# Mutations in a minibinder against a CENP-V/GFA domain-containing protein

The target was a bacterial CENP-V/GFA domain-containing protein.

Target sequence: MPDSASPSPSAPVTGGCLCGSVRFRLRGPVLARRACWCRDCQFLSSGNTSINLIVATEGSEITGETDVYESDADSGNRMRRSFCTRCGTPLFSASSGRPQLMVVRAGALDDPELGRPEGFIWTGSAPSWGLIDRDLECVAGQPGAPPQPRG

Starting binder sequence: QTESEVLKKFIALLKAGDSKAALDVALDYYAPELKEKGITGDDKAENDAYYNALSDDLLALYRKNKAEFDAAGVTITDVYKAMFNNYQSVDQ

Co-folded model of the target and the binder:
Amino acid sequence: MPDSASPSPSAPVTGGCLCGSVRFRLRGPVLARRACWCRDCQFLSSGNTSINLIVATEGSEITGETDVYESDADSGNRMRRSFCTRCGTPLFSASSGRPQLMVVRAGALDDPELGRPEGFIWTGSAPSWGLIDRDLECVAGQPGAPPQPRG
Amino acid sequence: QTESEVLKKFIALLKAGDSKAALDVALDYYAPELKEKGITGDDKAENDAYYNALSDDLLALYRKNKAEFDAAGVTITDVYKAMFNNYQSVDQ
């Protein structure tokens, strides 16, 4: 048996909207923290990046009333972007292309230090004055490529 | 190659920190099933479908065999991260 100092599960990441009517608790893994300069994120964040936590959807708990803006992403996936019905705080997004994952807007975190970005994406869409920490990973567009099927 | 053989290789490779090799083993095992379903990954939209189907298979493998994963110290977080680190395209 491990000693009494065995690692405990990480505390859930918590947050909510500005007015407090929507609350969330993330129990699944946080897979990435990205500062996104795509045009959609600029609209959502008043002309700046949206800092997005990529999390497993399973185990996430959300209370309170959100409304959803649906649109088609450039990828062809159906996007659902959730915001508080009372105060308008942008909170989440989900893509039809990745149903096991959700995006959480770091501005809604109770502890803003948990939103520190690991890198910048869609930097090619940033305005000339857009702030980018070039010491972090920077990707001009959508990061990554999926694996190829084997024969 | 049996599911038991794939499971052992997958866990061992994740434990060694070689998530790329772990996914290659999974691809070899699941790809015929995915191809039969018409999920080939020949373009970006099909690659998303391929990733989602592979992720479903790997999460199911994890849930079916949780005791063996636990015994090796390989967590569901390790499985999610292996998939994410090799498939980082997520609409924001």

All structures and all changes in binding described here were predicted by computation, and none was checked by measurement.

## Trial 1: N52W+Y80D+Q88L

N52W+Y80D+Q88L was predicted to diminish binding greatly relative to the starting design. Binder Y80 had rested against target P29, L31, A56 and L101, while binder N52 had hydrogen-bonded to target G97 and Q100, and Q88 to target R34. The variant could not be placed reliably. A charge on the nonpolar patch may have been costly, but no mutation was tested alone.

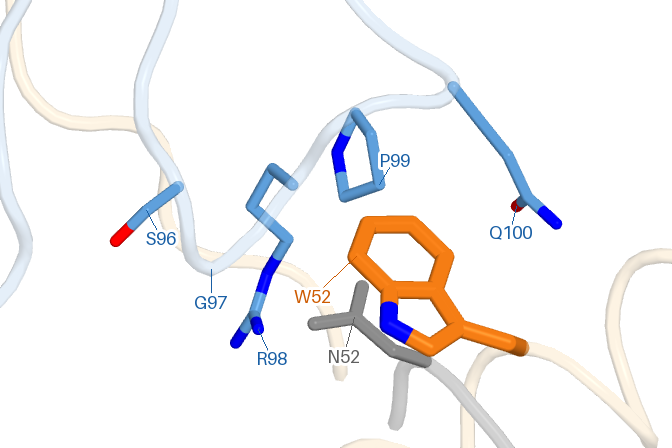
N52W beside target G97, P99 and Q100, with the old side chain in gray, the new one in orange and target residues in blue. Here and below, any dashes link polar atoms that lie close in one sampled model; the text goes by what most predictions agree on, which may be fewer bonds.

## Trial 2: N52W+D56W

N52W+D56W scored far below the working design, still the starting sequence. Binder N52 and D56, both on helix 3, had formed hydrogen bonds with the target loop spanning G97 to Q100. No dependable binding mode emerged for the variant, possibly because two bulky rings could not fit where short polar side chains had sat.

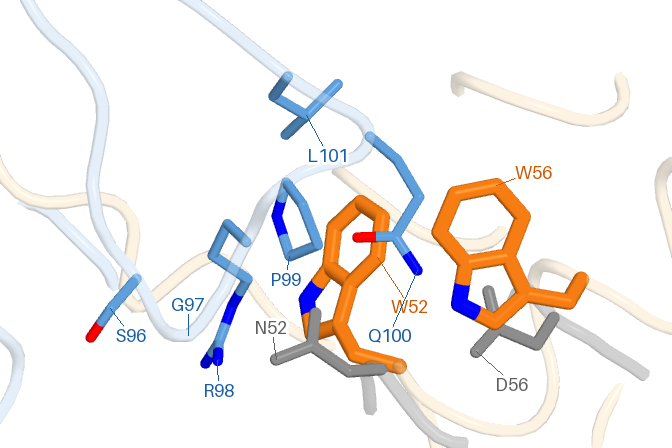
N52W and D56W alongside target residues S96 to L101.

## Trial 3: Y50M

Y50M underperformed the working design in silico. The helix 3 tyrosine had lain against target P149, whereas methionine found no lasting partner, and binder Y87 lost its contact with target P146. Aromatic rings pair well with proline, and a flexible chain was probably a poor substitute.

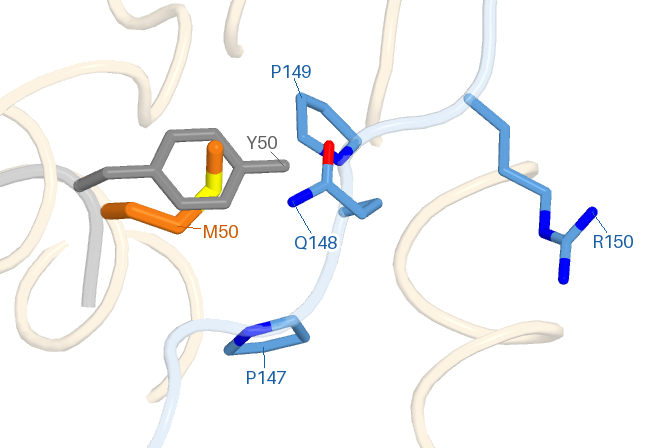
Y50M near target P147, Q148, P149 and R150.

## Trial 4: Y50Q+Y87R

Y50Q+Y87R was predicted to be severely damaging. Binder Y50 had contacted target P149, and Y87 on helix 4 had covered target P146 and P147 while making a backbone hydrogen bond with R98. The modelled complex was too uncertain to assign new contacts. Removing both rings plausibly released the target's proline-rich tail.

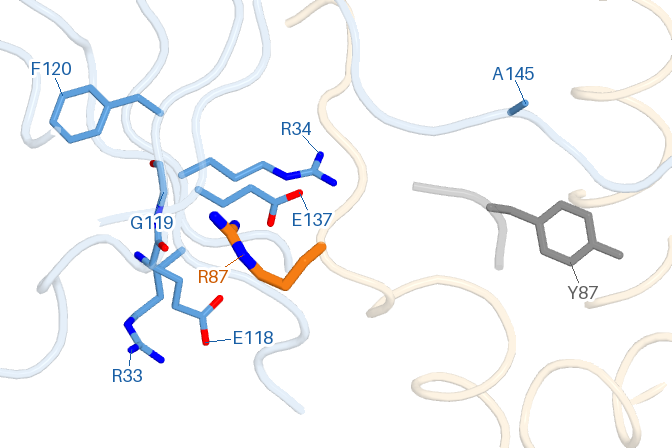
Y87R, overlaid on the earlier design's pose, with target R33, R34, F120 and A145.

## Trial 5: S89I

S89I, in the binder's C-terminal loop, was predicted to be harmful. Serine had hydrogen-bonded to target Q142 and, backbone to backbone, to P143. Isoleucine kept a backbone bond with target R98 and leaned on Q142, A145 and P146, while binder Y87 lost touch with P146. The added nonpolar contact apparently did not repay the lost hydrogen bonds.

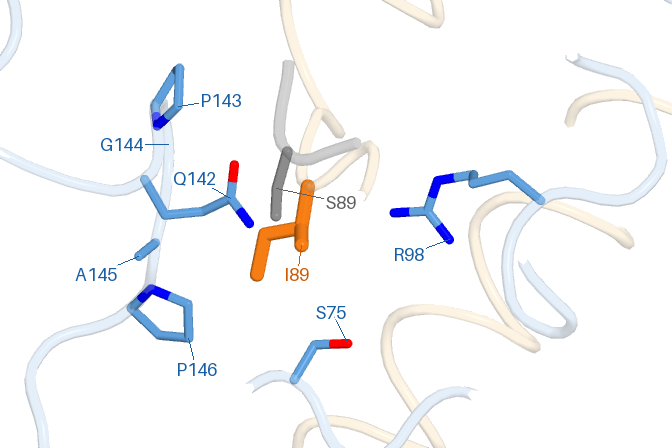
S89I among target R98, Q142, P143, A145 and P146.

## Trial 6: L27E

L27E was predicted to boost binding and entered the working design. On helix 2, leucine had only grazed target P147, but glutamate lay against target R150 and hydrogen-bonded to its backbone. An acidic side chain likely suited this basic end of the tail.

Elsewhere, binder D24 gained contact with target R150, and binder K44 and N47 formed hydrogen bonds to target N77 and the P147 backbone, respectively. Binder Y87 gave up target P146, and Q88 lost its bond to target R34.

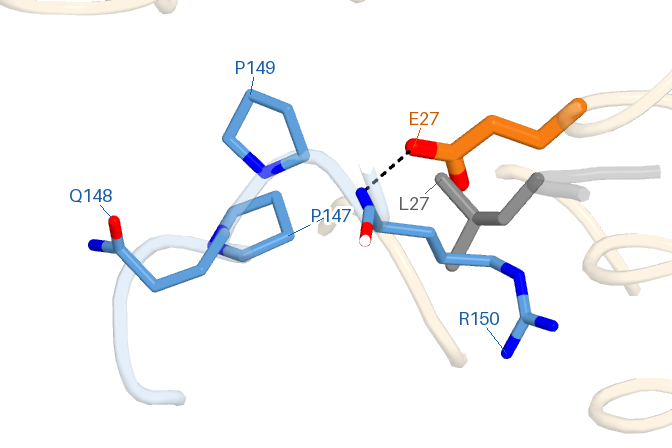
L27E beside target residues P147 to R150.

## Trial 7: Y51L+R63P+F84A

Y51L+R63P+F84A scored far below the working design. Binder Y51 had stretched along target P147 to P149 and hydrogen-bonded to the Q148 backbone, whereas leucine reached only P147. Proline removed the salt bridge from binder R63 to target E58 and may have distorted helix 3. Binder F84 had covered target L31, A32, R34, I54 and L101, but alanine merely brushed L101. Any of these losses could have contributed.

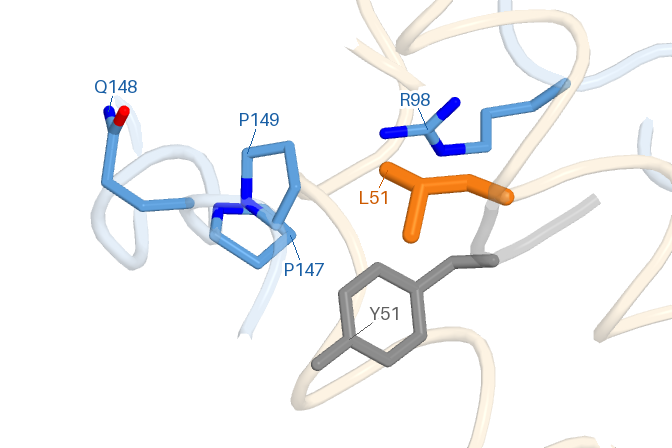
Y51L with target R98, P147, Q148 and P149.

## Trial 8: D48S+N52D

D48S+N52D was predicted to diminish binding sharply. Binder D48 had formed a salt bridge with target R98, and binder N52 had hydrogen-bonded to the target G97 backbone. The variant had no reliable placement. Serine lacks the charge for that bridge, and aspartate cannot donate a side-chain hydrogen bond as asparagine does, so both mutations may have mattered.

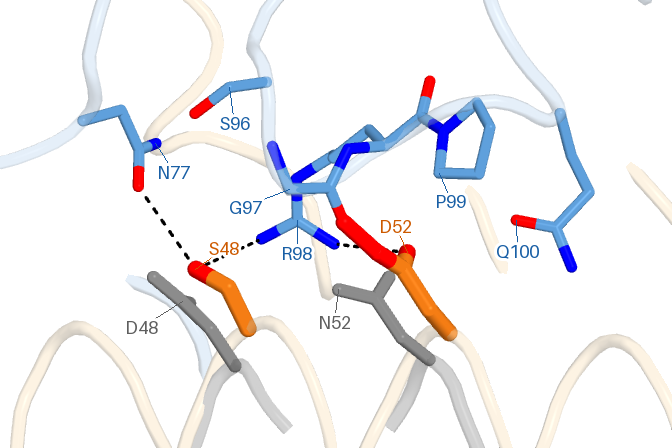
N52D and D48S near target N77, G97, R98 and Q100.

## Trial 9: K44T+Y51F

In silico, K44T+Y51F underperformed the working design. Threonine lost the hydrogen bond from binder K44 to target N77. Phenylalanine, lacking the tyrosine hydroxyl, contacted target R98 in place of P147 to P149 and made no bond to Q148. Binder E27 and D28 also lost contacts with target R150, suggesting a looser hold on the tail that new bonds to target N77 and R34 did not offset.

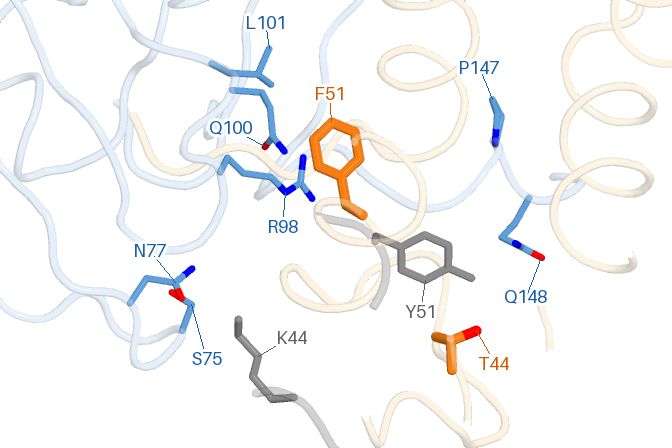
Y51F and K44T with target N77, R98, P147 and Q148.

## Trial 10: A53S+S55F

A53S+S55F was predicted to be advantageous, and both helix 3 mutations were carried forward with L27E. Binder S55 had scarcely reached target Q100, whereas phenylalanine settled against Q100 and L101. Binder K44 also gained contact with target G76. Position 53 had no persistent partner before or after, so the new ring was the likelier contributor, although it was not tested alone.

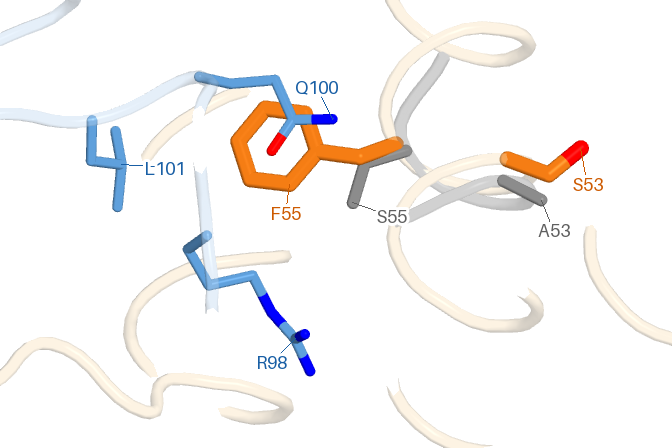
S55F and A53S near target R98, Q100 and L101.

## Trial 11: L54I+N85D+S89T

L54I+N85D+S89T scored above the working design, and all three mutations were kept. Binder positions 54 and 85 made no stable target contact in either form. Binder S89 by then only skimmed the target, whereas threonine rested on target P146, and binder K81 gained a hydrogen bond to the target L31 backbone. Isoleucine at 89 had also reached P146, in an earlier background and with the opposite outcome, so that contact alone did not explain the gain.

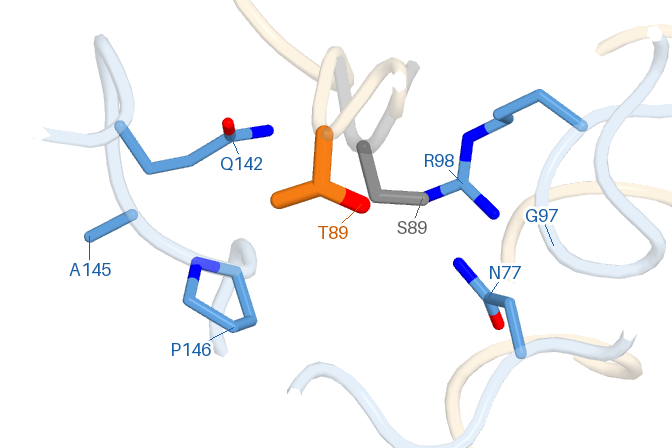
S89T among target R98, Q142, A145 and P146.

## Trial 12: D91E

D91E was predicted to be tolerated, scoring about level with the working design, and was not adopted. Like aspartate, glutamate in the binder's terminal loop hydrogen-bonded to target S75, N77 and S95 and touched M79. It added contact with target A73, while binder T89 lost target P146. This polar site appeared to accept a carboxylate at either length.

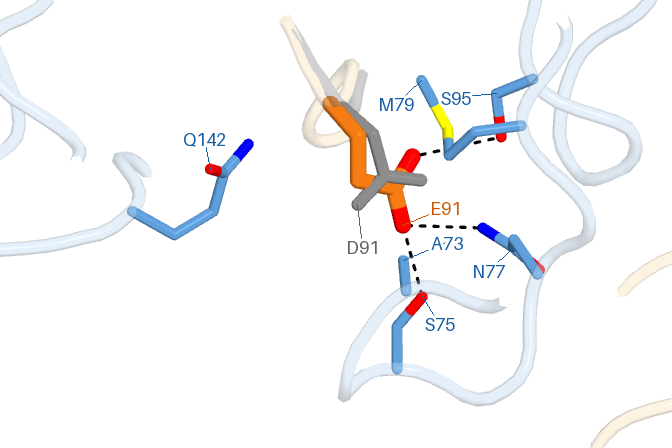
D91E with target A73, S75, N77, M79 and S95.

## Trial 13: F55N+D91Q

F55N+D91Q was predicted to diminish binding. Asparagine at binder position 55 made only glancing contact with target R98 and Q100, where the ring had covered Q100 and L101. Glutamine at 91 kept the hydrogen bond to target S75 but not those to N77 and S95, and binder N52 lost a bond to target R98. The missing ring, the missing charge or both could have been responsible.

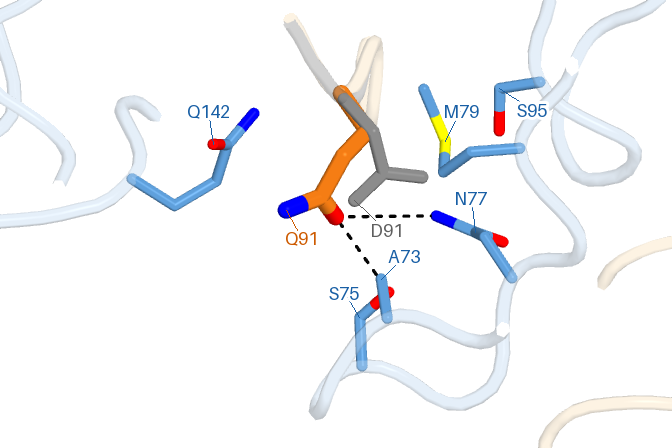
D91Q beside target A73, S75, N77, M79 and S95.

## Trial 14: D24K+N47H+D48A

D24K+N47H+D48A underperformed the working design by a wide margin in silico. Lysine at binder position 24 lost the salt bridge to target R150, and binder E27 and D28 disengaged from that arginine too. Alanine at 48 lost the bridge to target R98, while histidine at 47 traded a bond to the target P147 backbone for contact with P146. The weaker charge pairing with both arginines was a plausible cause.

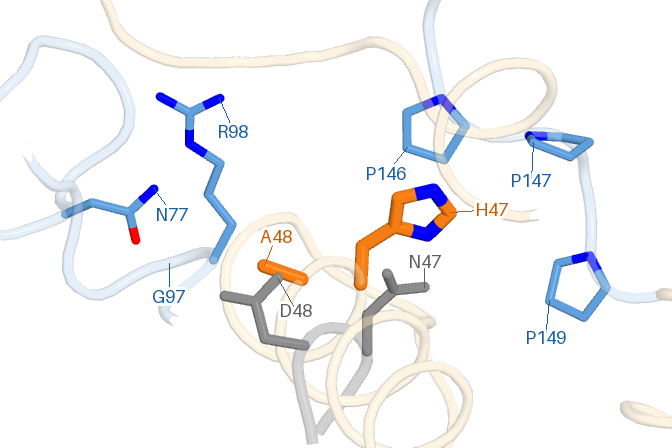
N47H and D48A near target G97, R98, P146 and P147.

## Trial 15: K44L

K44L was predicted to be damaging. The helix 3 lysine had run along target S75, G76 and N77 and hydrogen-bonded to N77, whereas leucine held no consistent contact. Binder Y51, F55 and V90 also lost interactions with target Q148, L101 and Q142, respectively. As threonine had likewise failed to engage, this turn seemed to prefer a long side chain that could donate a hydrogen bond.

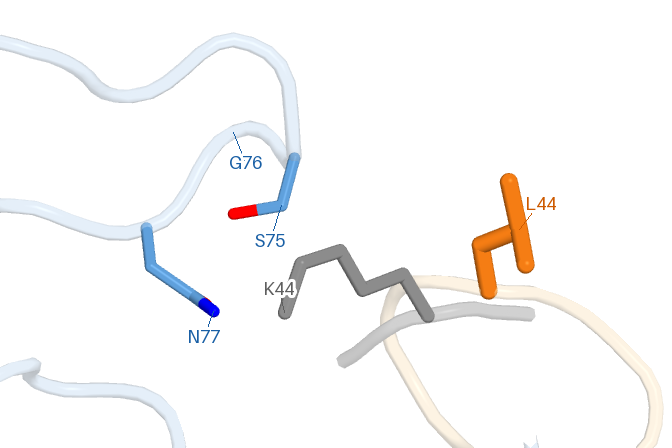
K44L beside target S75, G76 and N77.

## Trial 16: K44E+R63Y+N86Q

K44E+R63Y+N86Q scored below the working design. Glutamate at binder position 44 lost the bond to target N77 and hardly reached S75, and tyrosine at 63 reduced the salt bridge with target E58 to a faint touch. Position 86 remained peripheral. Binder T89 and D91 gained contacts with target Q142, but F55, Y87 and T89 lost others. Removal of the two basic side chains was the likeliest explanation.

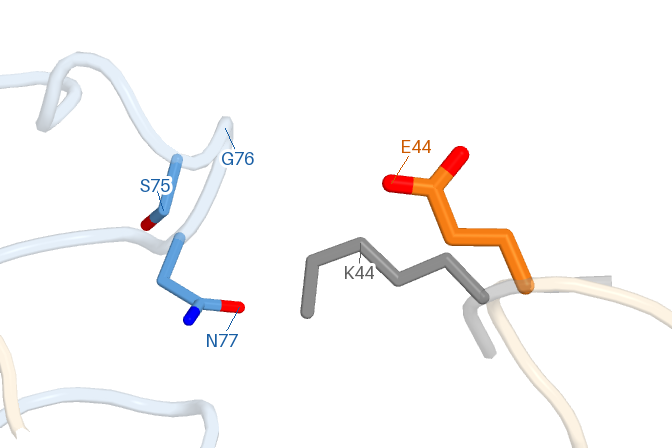
K44E near target S75, G76 and N77.

## Trial 17: D56T

D56T was predicted to be harmful and was not kept. Both aspartate and threonine at this helix 3 position hydrogen-bonded to target Q100. The only loss was a backbone bond between binder V90 and target Q142, so the local contacts did not explain the result.

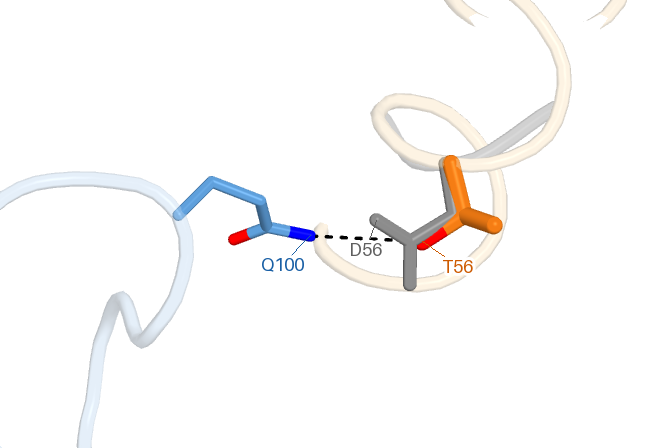
D56T beside target Q100.

## L27E+A53S+L54I+S55F+N85D+S89T

The best design combined the mutations of trials 6, 10 and 11. It scored far above the starting design, and its interface was predicted with confidence.

Final binder sequence: QTESEVLKKFIALLKAGDSKAALDVAEDYYAPELKEKGITGDDKAENDAYYNSIFDDLLALYRKNKAEFDAAGVTITDVYKAMFDNYQTVDQ

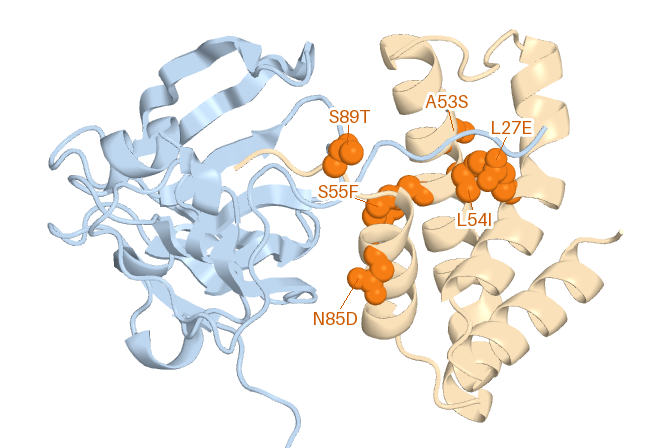
The whole final complex, with the target in pale blue, the binder in pale orange and side chains that differ from the start as orange spheres.

At the target's C-terminal tail, the predictions favored acidic binder residues at 24, 27 and 28 around target R150, and tyrosines at 50, 51 and 87 against target P147 to P149. Along target G97 to L101, they favored binder D48 for its charge, N52 and D56 as short polar partners, and an aromatic ring at 55. Lysine at binder position 44 suited target N77, and arginine at 63 suited target E58.

The modelled interface also rested on the large rings of binder Y80 and F84, which covered the nonpolar patch around target L31, and on a carboxylate of either length at 91 facing target S75, N77 and S95.

The predictions disfavored variants that stripped away these rings, removed or reversed the paired charges, or put tryptophan at binder position 52. Most of those preferences were inferred from combined mutations. The most direct evidence supported glutamate at 27 and argued against Y50M, S89I, K44L and D56T.